Shaping a minibinder for a bacterial DNA protection protein

The design is a helical minibinder of 92 residues, and its target is the DNA starvation/stationary phase protection protein from Bacteroidota. All structures and outcomes here are model predictions, and none comes from an experiment.

Target sequence: MNYLGLSRKEMAKTVDLLNDLLSNYHIYYQNLRNYHWNVEGKAFFDLHEQFEALYDDAKLKIDEIAERILTLRLRPVSKMSAYLERAEIKEAEITTNEMAMAETVLDNHRVLIANMREVIRAAGKVEDEGTIDMIGGFLGSLEKASWMLDAWHARKEAHATA

Starting design: GGEFLRELKEEIYEELREVAEEEPDPEERAALLEVADRIRDTEQLSIPFLVGWAMVLRAFAETTRDEEAAEKLESMAERFRAAARRYLEERR

In silico complex, binder last:
């Protein structure tokens, strides 16, 4: 039992899922940087700025997840190779196709959102309201960001000129 | 600060509703109103949201056939983008 009133045994599942989230966030973060560097053409003004805004936000959330794991008196996964092995999100291929980029980022959002819901459920079983509050905020924020990118993608796709 | 961003959001919401109300195509009008409602309902004004709303509004501006509506949509997008840049500068 640590000074939060939680045991290592009780927190094991929640922290395992937080380490999965941390790993997915690292790959997502790098995919956004890849796209920020490689986006071209008319979408450059919008997607270049949006991908940067998203990866700056991801960087902050990566820190918060790692610090939460430390706060729970456990250790965050800290090696790039371990992130690649654990993550469901895969490294994006290099492309200049803005529609493909948006589709990949939207899929990354789906994976992150699902992982966040798993964390919330596990944290709830052990009354870890601190983790629920933090991840619940991330979830709401990411759902809105996903909607905006999806709206952009849907509008561009619907009005694509042959 | 925060009051400036809140006032900007409200101004753009009202302007976007006016553009939507002038749109004769009911499907296009509904799409514009959905964007307006989402902007109104966003309580937190962060950089990803400001840049994201600018991005969505530019997609509409680029695909709208009414030149006057397109100009208004582009202006709204630039105002959100400019606000995002100011916000980043203030954090320095």

The binder lays its third helix across two helical stretches of the target. Binder residues Phe49, Trp53 and Val56 meet target Met148, while binder Met55 sits among target Asp46, Gln50, Leu149 and Trp152. The second helix reaches target Trp147 and Arg155, and the fourth offers arginines to target Asp46 and Glu49. Each variant is compared with the parent sequence, meaning the best design up to that point.

Problem: Does V56P tend to improve or spoil binding?

Solution: It is predicted to spoil it badly. Binder Val56 rests against target Met148 and Ala151, whereas proline only grazes them and nearby Trp152. Proline also lacks the backbone NH that a helix needs, which may add to the cost.

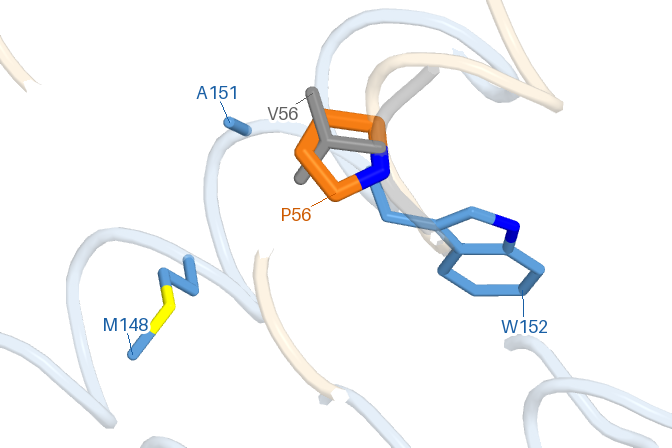
V56P beside target Met148, Ala151 and Trp152, with the old side chain in gray, the new one in orange and target residues in blue. Throughout, dashed lines are the polar contacts of just the one model drawn; the text follows the consensus of the predictions, so the two can differ.

Problem: Does V56A improve affinity for the target?

Solution: No, predicted affinity drops sharply. Alanine gives up the packing on target Met148 and Ala151 and just brushes Trp152. Since alanine is comfortable in a helix, lost nonpolar packing is the likeliest explanation for both mutations at this position.

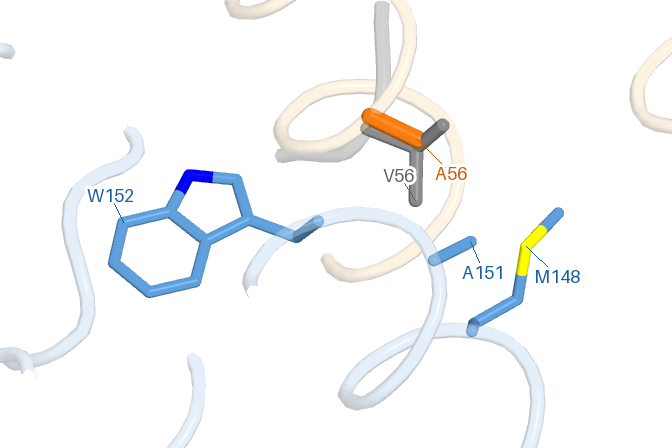
V56A beside target Met148, Ala151 and Trp152.

Problem: Is binding gained or reduced with R81K?

Solution: Neither; computed binding is about the same. On the fourth helix, lysine keeps arginine's salt bridges to target Asp46 and Glu49 and also leans on Glu49. Either long, positive side chain seems to suit this acidic patch.

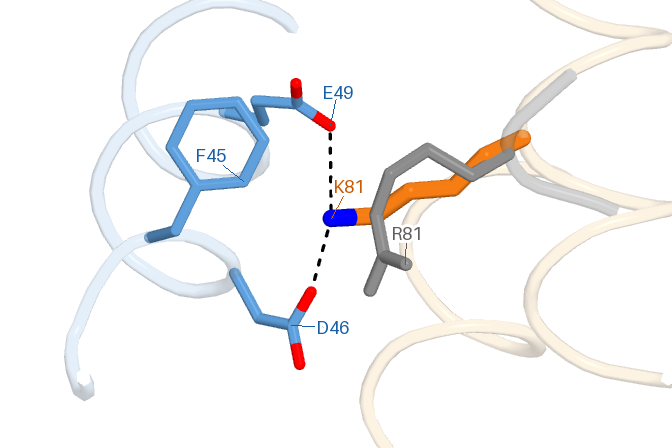
R81K with target Phe45, Asp46 and Glu49.

Problem: Would swapping the parent sequence for the M55W variant improve our hit?

Solution: No, it is a large predicted setback. Binder Met55 fits among target Asp46, Gln50, Leu149 and Trp152, but with tryptophan the model cannot place the binder reliably, so the new contacts are unknown. A rigid double ring may be too bulky for a space that flexible methionine can follow.

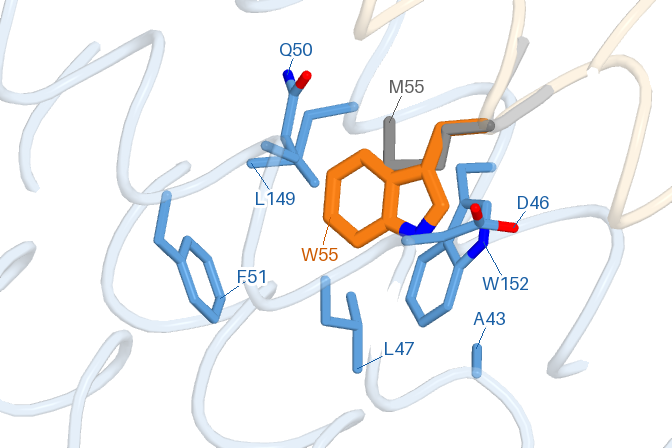
M55W with target residues including Asp46, Gln50, Leu149 and Trp152.

Problem: What's the verdict on F49W?

Solution: Unfavorable, with weaker predicted binding. Binder Phe49, early in the third helix, lies against target Ser141, Lys144 and Met148. Tryptophan keeps the latter two but loses Ser141, suggesting that the larger ring fits this surface less well.

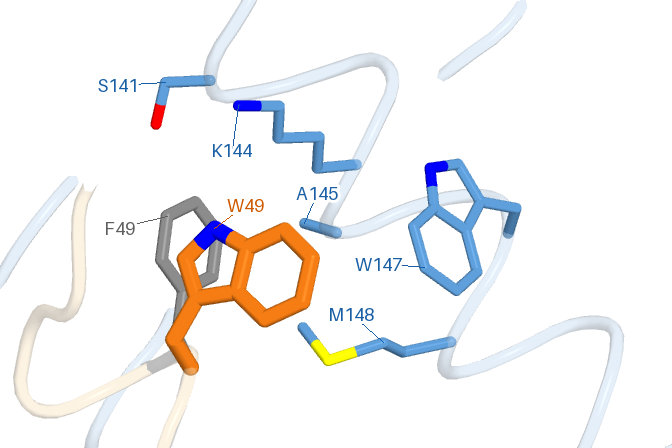
F49W with target residues including Ser141, Lys144 and Met148.

Problem: Does F60N help or hurt binding?

Solution: It is expected to hurt. Binder Phe60 lies against target Arg155. Asparagine still touches that arginine and adds a hydrogen bond to it, while binder Glu34 gains one to target Trp147. These apparently cannot replace a broad aromatic face, a good partner for arginine's flat, charged end.

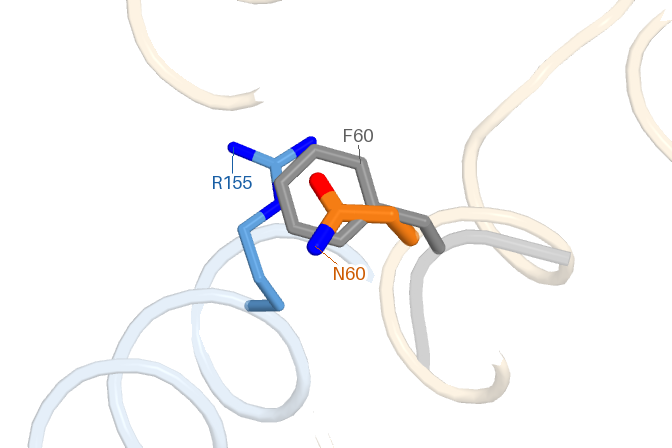
F60N beside target Arg155.

Problem: Does T63D raise the binder's affinity?

Solution: No, modelled affinity falls. Near the end of the third helix, Thr63 hydrogen bonds to target Arg155 and rests on His159. Aspartate makes a salt bridge to Arg155 and trades the His159 packing for a hydrogen bond. That looks attractive, and the contacts do not readily explain the drop.

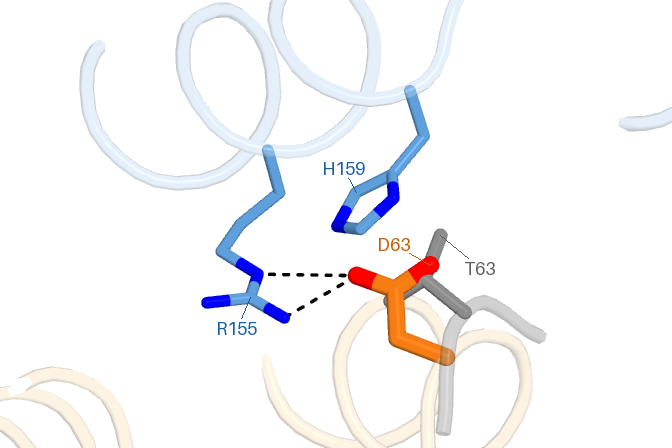
T63D with target Arg155 and His159.

Problem: Is binding gained or reduced with E28Q?

Solution: Reduced, in the prediction. Glu28, on the binder's second helix, forms a salt bridge with target Arg155, while neutral glutamine offers a hydrogen bond and some packing. The bridge from binder Arg85 to target Glu49 also disappears. Charge pairing probably matters, although the cost could come from either loss.

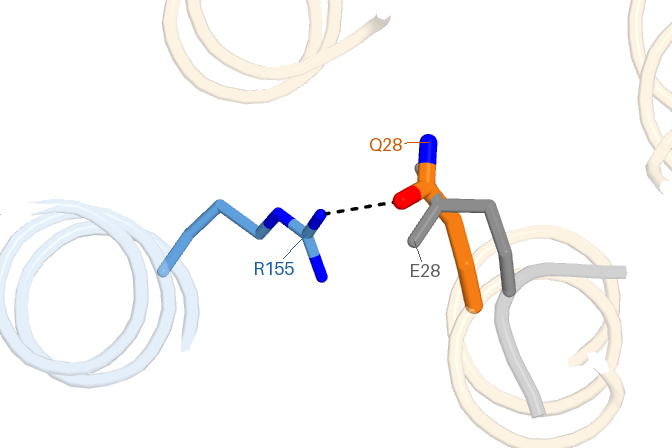
E28Q beside target Arg155.

Problem: Would the G52N variant be an improvement on the parent sequence?

Solution: No, the model predicts a major setback. Binder Gly52 makes a backbone hydrogen bond to target Gln50. Asparagine keeps it and presses against Gln50 and Met148, but the neighbors rearrange: binder Phe49 loses target Met148, and binder Met55 loses target Leu149. The helix seems to sit so close here that an added side chain disturbs the packing around it.

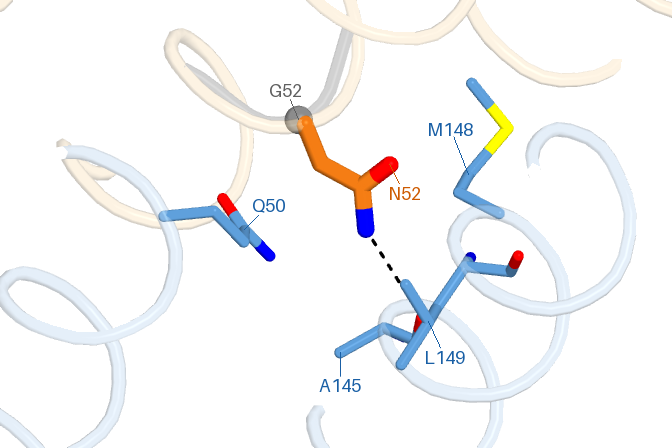
G52N with target Gln50, Ala145, Met148 and Leu149.

Problem: What's the verdict on V51T?

Solution: Favorable: predicted binding improves, and this variant becomes the parent sequence. Binder Val51 rests on target Glu49 and Gln50, both polar. Threonine has nearly the same shape, but its hydroxyl hydrogen bonds to Gln50, and the backbone of binder Pro48 gains a bond to the same residue. A small polar group appears to match this surface better than a methyl.

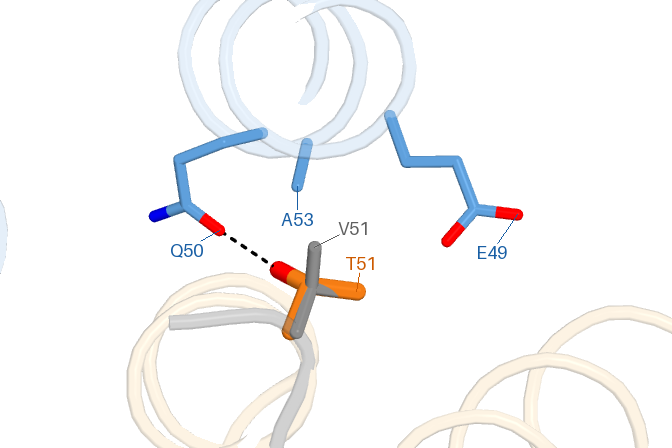
V51T with target Glu49, Gln50 and Ala53.

Problem: Does P48L tend to improve or spoil binding?

Solution: It is predicted to improve it, so P48L joins V51T in the parent sequence. Near the start of the third helix, Pro48 touches target Ala53 and Asp57. Leucine keeps those contacts and the backbone bond to Gln50, and extends to target Leu54 and Ala145. Covering more nonpolar surface is the likely benefit.

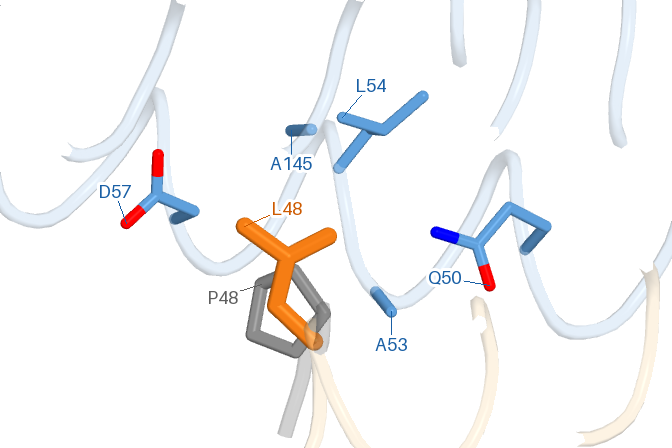
P48L with target Gln50, Ala53, Leu54, Asp57 and Ala145.

Problem: Does R38F improve affinity for the target?

Solution: Yes, computed affinity rises, and the mutation is carried forward. From the second helix, Arg38 packs only against target Trp147. Phenylalanine spreads across Lys144, Trp147 and Met148, and binder Gln44, in a loop, gains a hydrogen bond to Lys144. An uncharged ring plausibly suits this largely nonpolar patch and avoids placing a positive charge near the lysine.

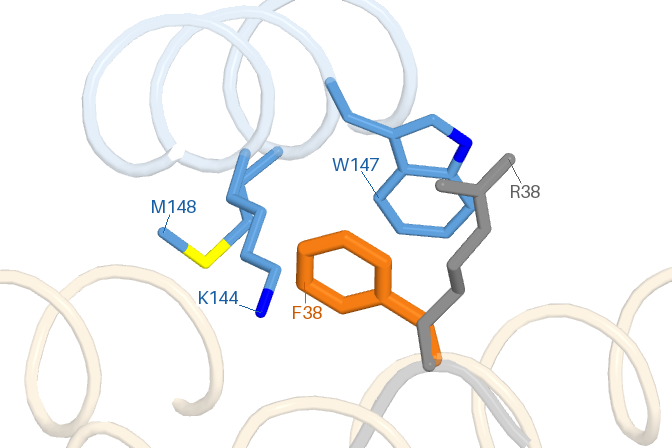
R38F with target Lys144, Trp147 and Met148.

Problem: Is binding gained or reduced with L48R?

Solution: Predicted binding is reduced, so leucine stays. Arginine gains a salt bridge to target Asp57 and a hydrogen bond to Ser141, but loses the packing on Leu54 and brings its charge close to target Lys61. Repulsion may contribute. Proline also misses Leu54, which suggests that reaching it is part of leucine's advantage over both.

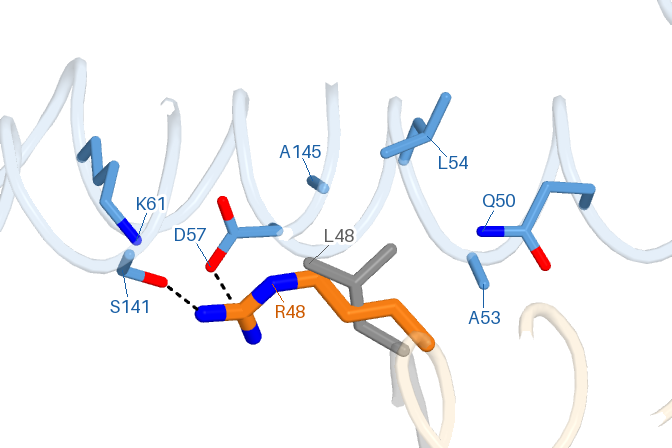
L48R with target residues including Leu54, Asp57, Lys61 and Ser141.

Problem: Would swapping in the A31Q variant improve our hit?

Solution: No, it is a lateral move in the model. Ala31, on the second helix, has no lasting contact with the target, and glutamine reaches out to hydrogen bond with target Arg155. That arginine already has several binder partners, so another may add little. Alanine stays.

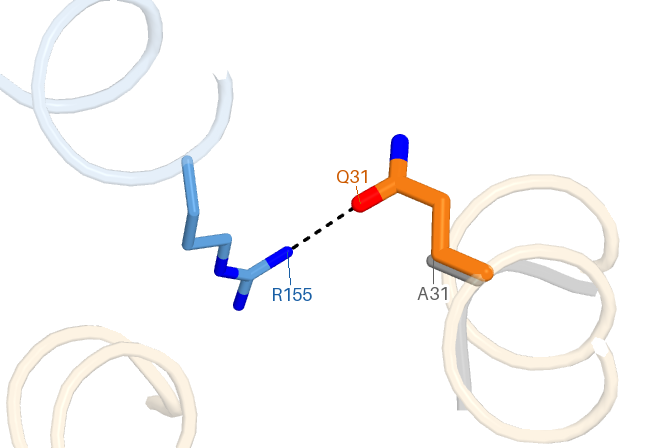
A31Q beside target Arg155.

Problem: What's the verdict on L88Y?

Solution: Neutral, with predicted binding essentially unchanged. Neither leucine nor tyrosine at this fourth-helix position keeps contact with the target, so the ring and its hydroxyl have no evident partner there.

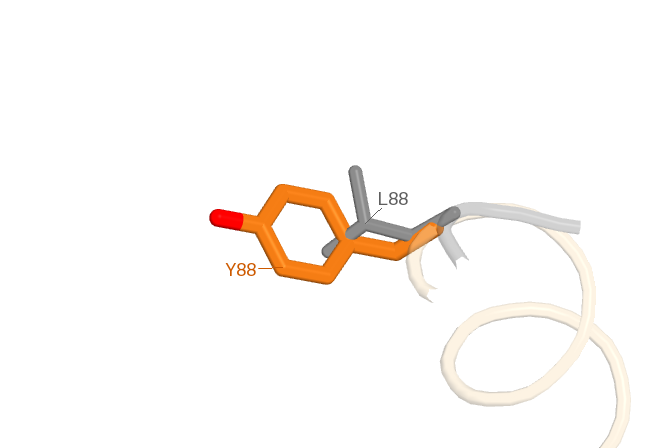
L88Y, with no target residue close enough to draw.

Problem: Does R91Q help or hurt binding?

Solution: It seems to do neither in the prediction. Binder Arg91 lies near the end of the fourth helix and, like the glutamine replacing it, makes no consistent target contact. Its charge appears unimportant to the interface.

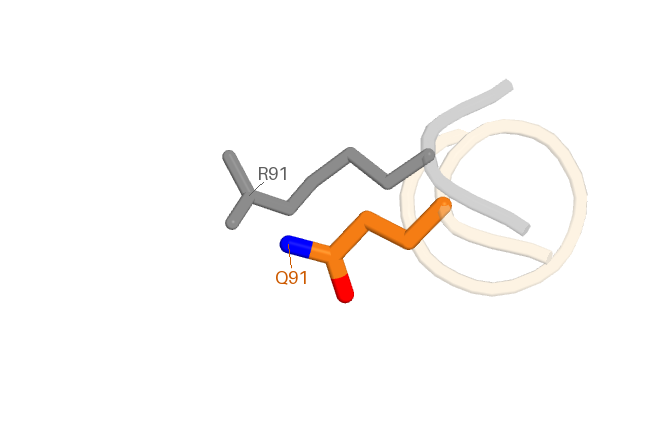
R91Q, with no target residue within drawing range.

Problem: Does G1S improve the binder's affinity?

Solution: No, modelled affinity holds about steady. The binder's first residue sits in a loop, and neither glycine nor serine engages the target in a sustained way.

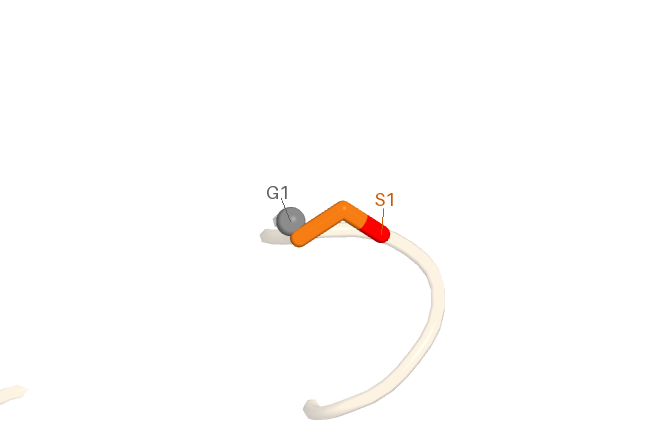
G1S, with no target residue near enough to show.

The best design overall is V51T+P48L+R38F. It is predicted to bind far better than the starting design, with a confidently modelled interface.

Final design: GGEFLRELKEEIYEELREVAEEEPDPEERAALLEVADFIRDTEQLSILFLTGWAMVLRAFAETTRDEEAAEKLESMAERFRAAARRYLEERR

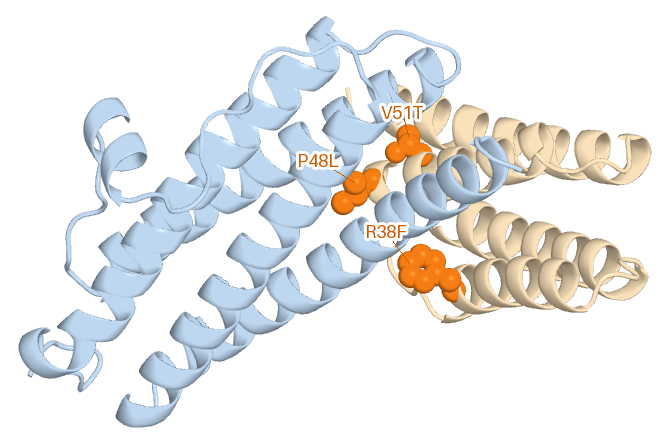
The whole final complex, with the target in pale blue, the binder in pale orange and side chains that differ from the start as orange spheres.

The predictions favor a binder whose third helix fits closely against the target, with glycine at binder position 52, flexible methionine at 55 and valine at 56. Around that center, they favor phenylalanine at binder positions 38 and 49 to cover target Met148 and its neighbors, leucine at 48 to reach target Leu54, and threonine at 51 to hydrogen bond with target Gln50.

Toward the edges, target Arg155 is best served, among the residues tried, by an acid at binder position 28, an aromatic ring at 60 and threonine at 63. Target Asp46 and Glu49 pair with positive side chains, and arginine and lysine do about equally well at binder position 81.

The models argue against extra bulk at binder positions 49, 52 and 55, alanine or proline at 56, arginine at 48 and aspartate at 63. A new hydrogen bond or salt bridge is no guarantee of better predicted binding, especially when it displaces nonpolar packing, and the mutations tried away from the interface make little difference.